Minibinder design against a carboxymuconolactone decarboxylase-like protein

The target is a carboxymuconolactone decarboxylase-like domain-containing protein from Alphaproteobacteria.

Target sequence: MVAVDLGRYILKFSYGDVFSTPGLDIKSRELASVAALTARGTMAHEMPLKVHVQGALNTGATRQEVSEAILHMLPYAGFSRVQSAMALAGEVFSQQ

Starting binder sequence: NMTPKDKKELIELIREFIDNPDMPIGKKNAKEIQKIIKEIEKAKDEKEIFKKVYDALNKSPGEATIILHAILNLVALFSGDVLFF

Co-folded model of the target and the binder:
Amino acid sequence: MVAVDLGRYILKFSYGDVFSTPGLDIKSRELASVAALTARGTMAHEMPLKVHVQGALNTGATRQEVSEAILHMLPYAGFSRVQSAMALAGEVFSQQ
Amino acid sequence: NMTPKDKKELIELIREFIDNPDMPIGKKNAKEIQKIIKEIEKAKDEKEIFKKVYDALNKSPGEATIILHAILNLVALFSGDVLFF
């Protein structure tokens, strides 16, 4: 089944190799993911950003650190994408 | 939509992941994931599966976050949904 093969690639490459390298701690990786998804934009898919905001909080990031990671994308991605990501992060914060 | 066969394959892949000696997750995390597998077995559809895994992620101690995120992506994959990358 094609889905099972892709599932193994997700587990082995993304989580086994990329997410598991020794130099960057889990909190920093979650904040990096939040920043990347902010810059990519959330109009098509909101849930990836929200999952990583929750992951950041679960691994010790503060609401301020999450908010500042999003804000940091202003020079790279612009106000619209930052504003949208900030609103989604706010939704996650309100559910804590 | 996730068929009964898809659900079985999802569970087998999760078990393969947590039982992999090259990627030891520890007894505490393995026990937590086994509980989630039982919740997945009981769930009636992919939406209920997603909710149970997402709820577990929201409550996770920080150590389990990566494992639960990986499982959530597998649920999305077998449901035909967008991956959380």

All structures here are predicted, and every statement about binding is computed from them rather than measured.

Step 1. The mutation E9V replaces a glutamate in the binder's first helix that rests against target V4. E9V is predicted to leave binding as it is, and the starting sequence remains the working design. Valine touches V4 too, which suggests that this contact needs only some side-chain carbon and gains little from a fully nonpolar residue.

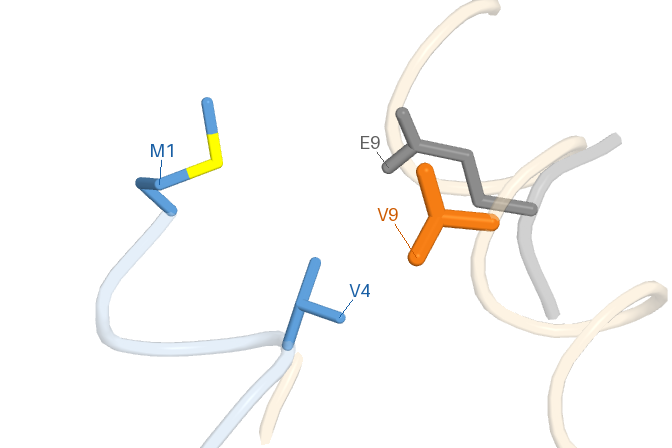
E9V beside target M1 and V4, with the old side chain in gray, the new one in orange and target residues in blue. Each close-up shows one of several predicted models, with close polar atoms joined by dashes; the text follows the consensus of the predictions, so the two can differ.

Step 2. F17L changes a phenylalanine in the first helix that lies against target L11. Predicted target engagement is comparable to that of the working design, so the mutation is not kept. Leucine still meets L11, although binder M23 loses touch with target G16. In this arrangement, an aliphatic side chain seems to cover L11 about as well as a ring.

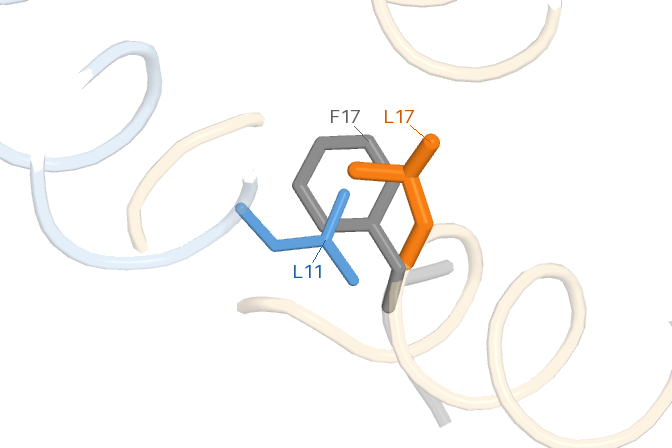
F17L with target L11.

Step 3. E9Q returns to the glutamate next to target V4. The resulting binder is expected to be about as potent as the working design, which stays unchanged. Glutamine keeps the V4 contact with a similar shape and no charge. Together with step 1, this implies that the charge at position 9 matters little.

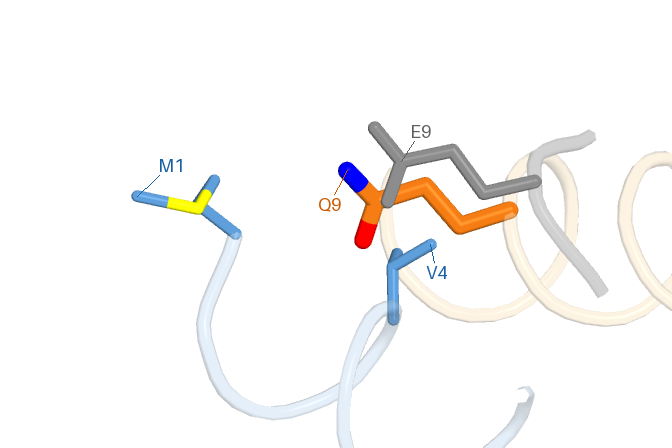
E9Q with target M1 and V4.

Step 4. I66V shortens an isoleucine in the binder's fourth helix that contacts target Y15, F19 and I26. The mutation is predicted to strengthen binding and enters the working design. Valine sits against target S14, V18 and I26, and the binder loop after the first helix settles differently: M23 moves from target G16 to K12, the P24 backbone hydrogen-bonds to Y15, and I25 touches Y15 as well. Binder F85 loses target S14. The smaller side chain may give Y15 room to engage that loop.

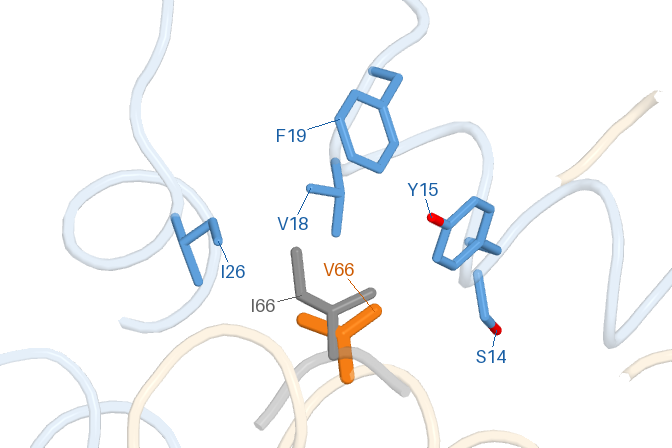
I66V among target S14, Y15, V18, F19 and I26.

Step 5. A76L enlarges an alanine in the fourth helix that has no consistent contact with the target. Modelled engagement improves, and the mutation is carried forward. Leucine makes no consistent target contact either. Elsewhere, binder G62 gains a backbone hydrogen bond with the backbone of target N58, while binder L83 eases away from target I10. The contacts do not explain the gain, though leucine might stabilize the binder's own helix or core.

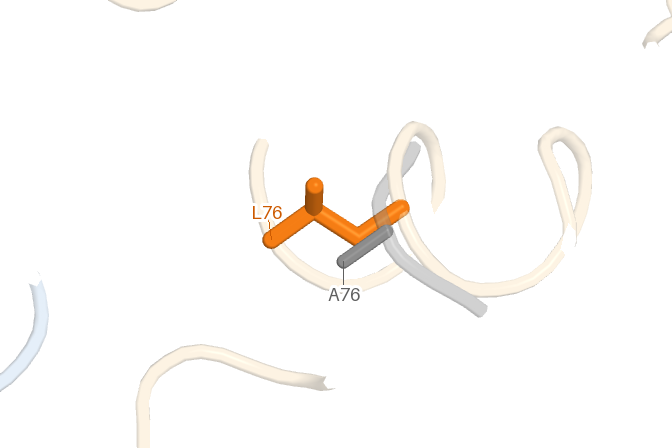
A76L, with no target residue near enough to be drawn.

Step 6. F17L is tried again, now that the phenylalanine touches target Y15 as well as L11. This time the binder is predicted to be less potent than the working design, and F17 stays. Leucine reaches only L11, and binder P24 and I25 also lose Y15, although V66 picks it up. The ring probably matters more once it helps to surround Y15, so a mutation that is neutral in one background can be costly in another.

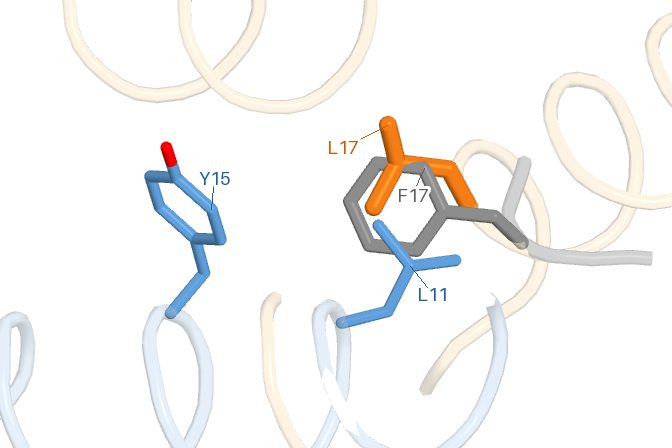
F17L with target L11 and Y15.

Step 7. L83A trims a leucine in the binder's C-terminal tail that only grazes target I10 and P48. It is predicted to weaken binding greatly and is dropped. Alanine has no lasting target contact, binder L74 loses target I10, and the P24 hydrogen bond to target Y15 disappears. The leucine's faint contacts hardly account for so large an effect; its bulk may help position the tail against the rest of the binder.

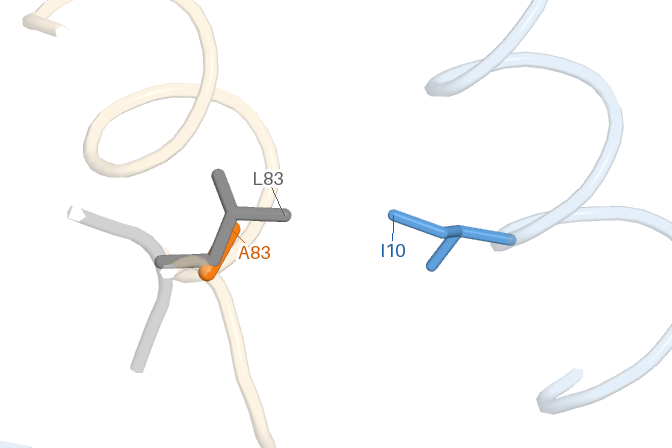
L83A with target I10.

Step 8. M23L alters a methionine in the loop after the first helix that spans target K12 and Y15. Computed engagement is reduced, and the working design keeps methionine. Leucine holds on to Y15 but lets go of K12. A long, flexible, unbranched side chain is probably better able to reach both the tyrosine ring and the lysine's carbon chain.

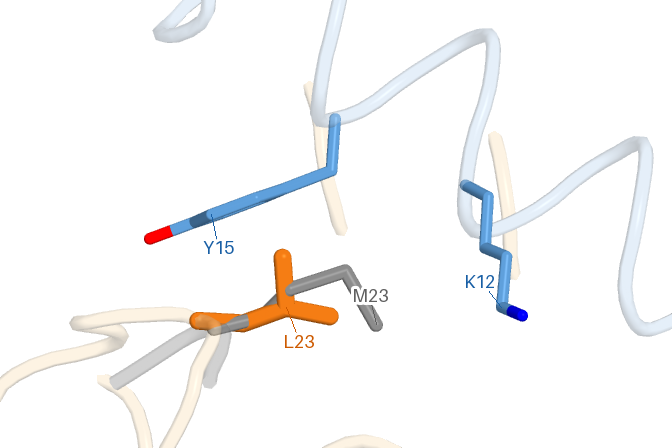
M23L with target K12 and Y15.

Step 9. L77I swaps a leucine in the fourth helix, lying against target L6, for its isomer. The binder is expected to be far less potent, so L77 is retained. Isoleucine touches target A3 and I10 instead of L6. Farther away, binder P24 and I25 lose target Y15, which now meets V66 and A70, and binder S60 loses its backbone hydrogen bond to target N58. Branching next to the backbone may shift how the whole helix sits on the target.

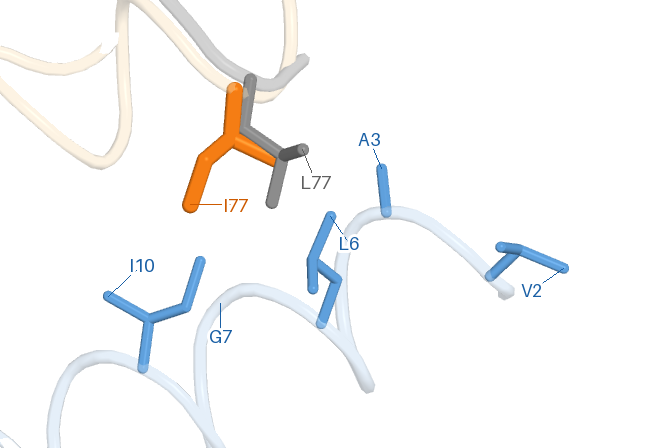
L77I among target V2, A3, L6, G7 and I10.

Step 10. E63Q removes the charge from a glutamate early in the fourth helix that touches target F19. Binding is predicted to stay much the same, and the mutation is not adopted. Glutamine makes the same contact, so the charge appears to contribute little beside this aromatic ring.

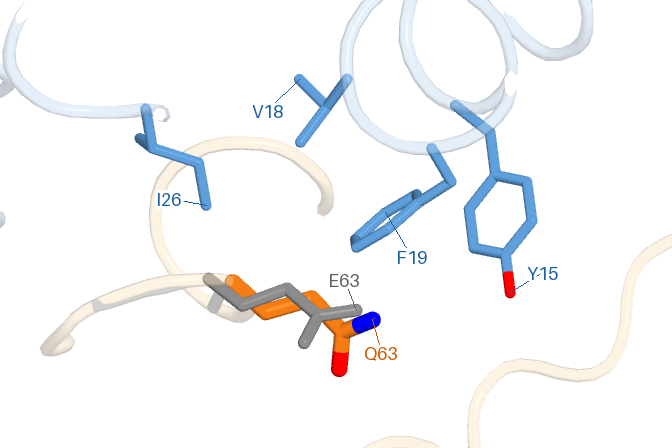
E63Q with target Y15, V18, F19 and I26.

Step 11. F84S replaces a tail phenylalanine that nestles against target M47, P48 and V51. Predicted engagement falls below that of the working design, which is unchanged. Serine only brushes P48, V51 and H52. Binder Y54 loses target M47, which F50 takes up, and binder L57 loses target V51. A small polar side chain likely leaves this hydrophobic patch poorly covered.

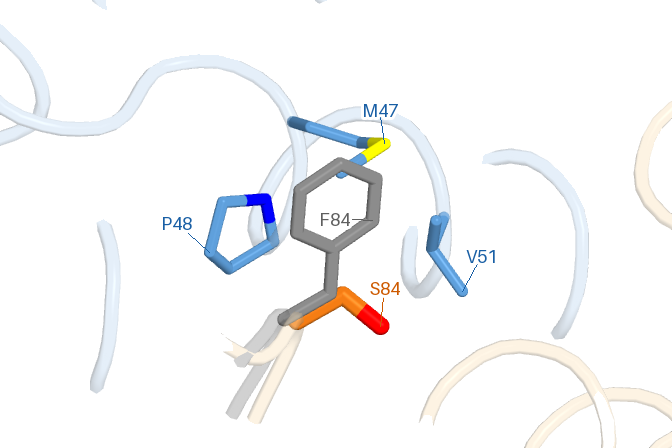
F84S with target M47, P48 and V51.

Step 12. F84L puts a leucine in place of the same ring, on target M47, P48 and V51. The binder is modelled as less potent, and F84 stays. Leucine keeps V51, and its backbone hydrogen-bonds to target H52, but it misses M47 and P48. Binder M23 and P24 also lose target Y15. With serine and leucine both falling short, the patch seems to need the breadth of a ring as well as nonpolar character.

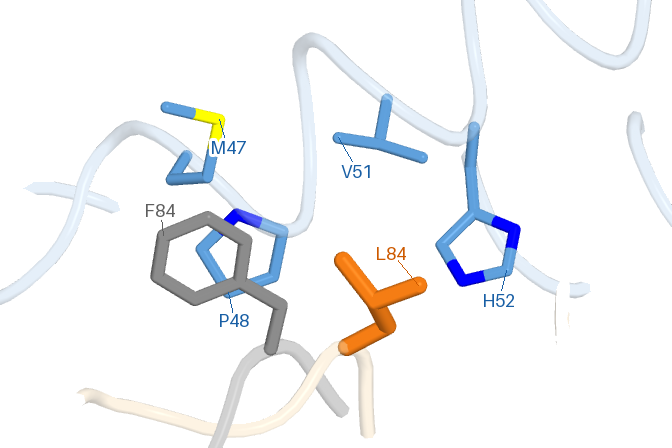
F84L with target M47, P48, V51 and H52.

Step 13. L13K introduces a charge in the first helix, where leucine contacts target V4, G7 and R8. The mutation is predicted to weaken binding and is set aside. Lysine forms a salt bridge with target D5 and touches L11, but the leucine's contacts are gone. So are the salt bridge from binder E16 to target R8 and the contact from binder E9 to target V4. The new ion pair apparently cannot repay the lost packing and the lost salt bridge.

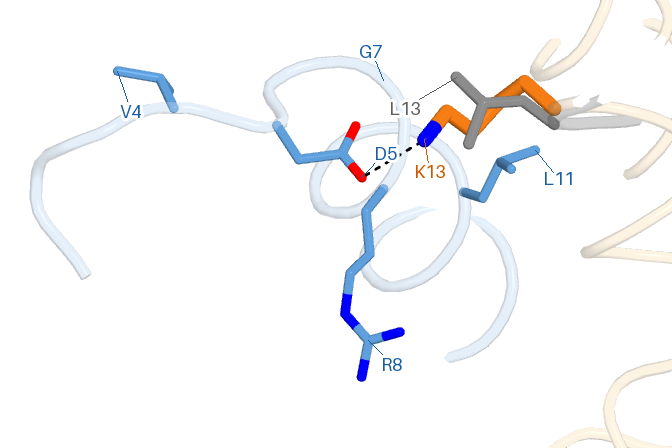
L13K among target V4, D5, G7, R8 and L11.

Step 14. V82E changes a tail valine that leans on H45, in a target loop. Computed engagement improves, and E82 joins the working design. Glutamate hydrogen-bonds to H45, and a carboxylate plausibly suits the polar histidine ring better than valine does. More distant changes may contribute too: binder P24, I25 and F78 gain contact with target Y15, F19 and A3, respectively, while binder F17 and I67 lose Y15.

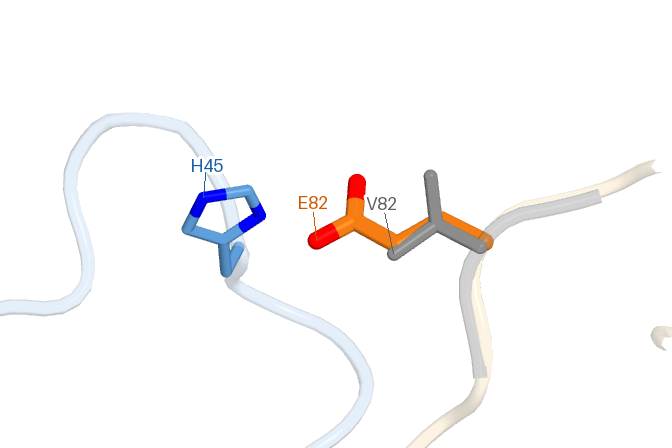
V82E with target H45.

Step 15. V66R places an arginine in the fourth helix, where valine touches target V18. The binder is expected to be much less potent, and V66 is kept. Arginine still meets V18 but gains no salt bridge. Binder P24, I25 and T65 lose their packing against target Y15, F19 and N58, respectively. Since valine also outperforms isoleucine here, this largely nonpolar site probably has little room for a long side chain, especially a charged one.

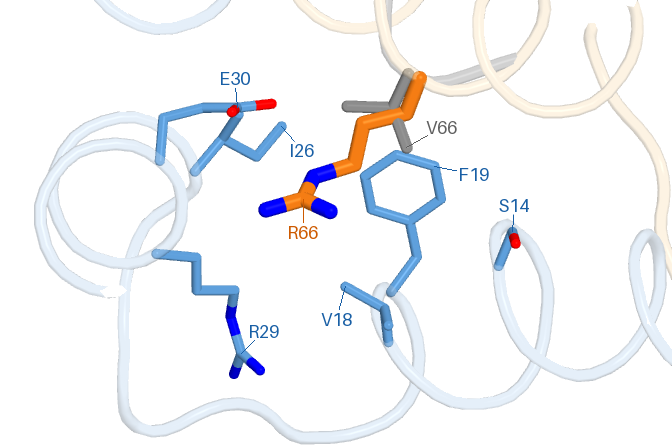
V66R among target S14, V18, F19, I26, R29 and E30.

Step 16. H69Y exchanges a histidine in the fourth helix that sits against target V51 and H52. It is predicted to weaken binding sharply and is not carried forward. Tyrosine keeps both contacts and adds a hydrogen bond to H52, yet binder M23 and P24 come away from target Y15, and I25 from F19. The larger ring may wedge the partners into a different fit, costing more than the hydrogen bond supplies.

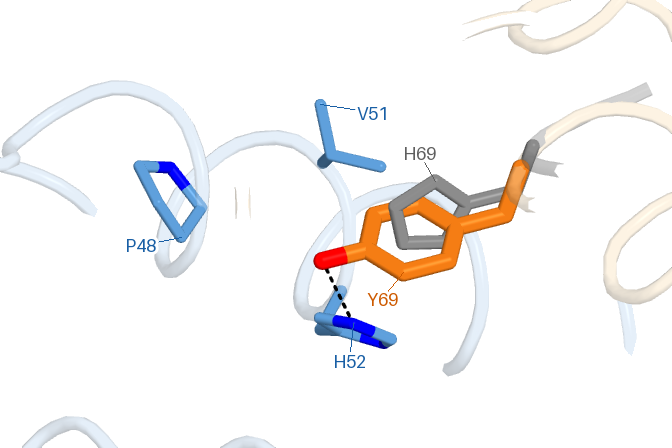
H69Y with target P48, V51 and H52.

Step 17. L57F modifies a leucine in the binder's third helix that touches target V51 and hydrogen-bonds through its backbone to target N58. Modelled engagement rises, and the working design takes up the mutation. Phenylalanine preserves both interactions and extends to target Q54. Binder F17 regains target Y15 and V66 regains target I26, while the binder's own N58 loses a backbone hydrogen bond to target N58. The ring likely covers more of this target helix than leucine can.

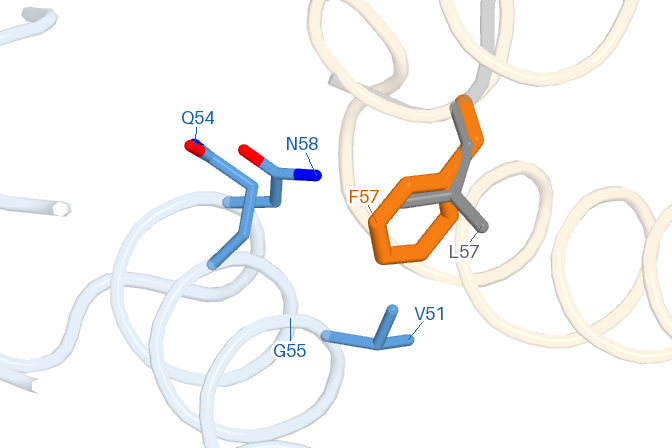
L57F with target V51, Q54, G55 and N58.

Step 18. E63D shortens the fourth-helix glutamate, which now touches target V18 and F19. The binder is predicted to be about equally potent, so E63 remains. Aspartate keeps F19 and gives up V18. Taken with step 10, this suggests that small changes in either length or charge are tolerated here.

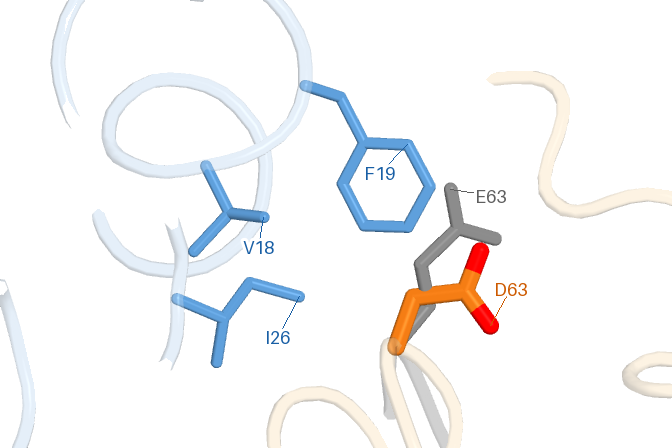
E63D with target V18, F19 and I26.

The best design overall carries L57F, I66V, A76L and V82E. It is predicted to bind far better than the starting design, and its interface is modelled with confidence.

Final binder sequence: NMTPKDKKELIELIREFIDNPDMPIGKKNAKEIQKIIKEIEKAKDEKEIFKKVYDAFNKSPGEATVILHAILNLVLLFSGDELFF

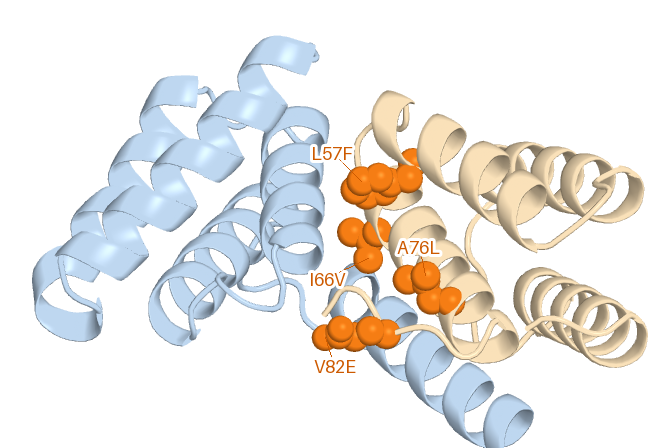
The final complex, with the target in pale blue, the binder in pale orange and the side chains that differ from the start as orange spheres.

Against this target, the predictions favor closely fitted nonpolar side chains on several helical surfaces. Along the target's N-terminal helix, from A3 to L11, they prefer leucine at binder positions 13 and 77, accompanied by L74, F78 and the salt bridge from E16 to target R8. Around target Y15, V18 and F19, they favor a compact valine at 66, a flexible methionine at 23 and phenylalanine at 17, with the P24–I25 loop held close. Many of the mutations predicted to weaken binding loosen that loop, even from a distance.

On target M47 to Q54, the predictions favor phenylalanine at binder positions 57 and 84, but histidine over tyrosine at 69. Glutamate at 82 suits target H45, and leucine is preferred to alanine at 76 and 83 despite little or no direct contact. Positions 9 and 63 tolerate the substitutions tried. The models argue against lysine at 13, arginine at 66, isoleucine at 77 and smaller side chains at 83 or 84, and more generally against gaining a hydrogen bond or salt bridge at the expense of the surrounding packing.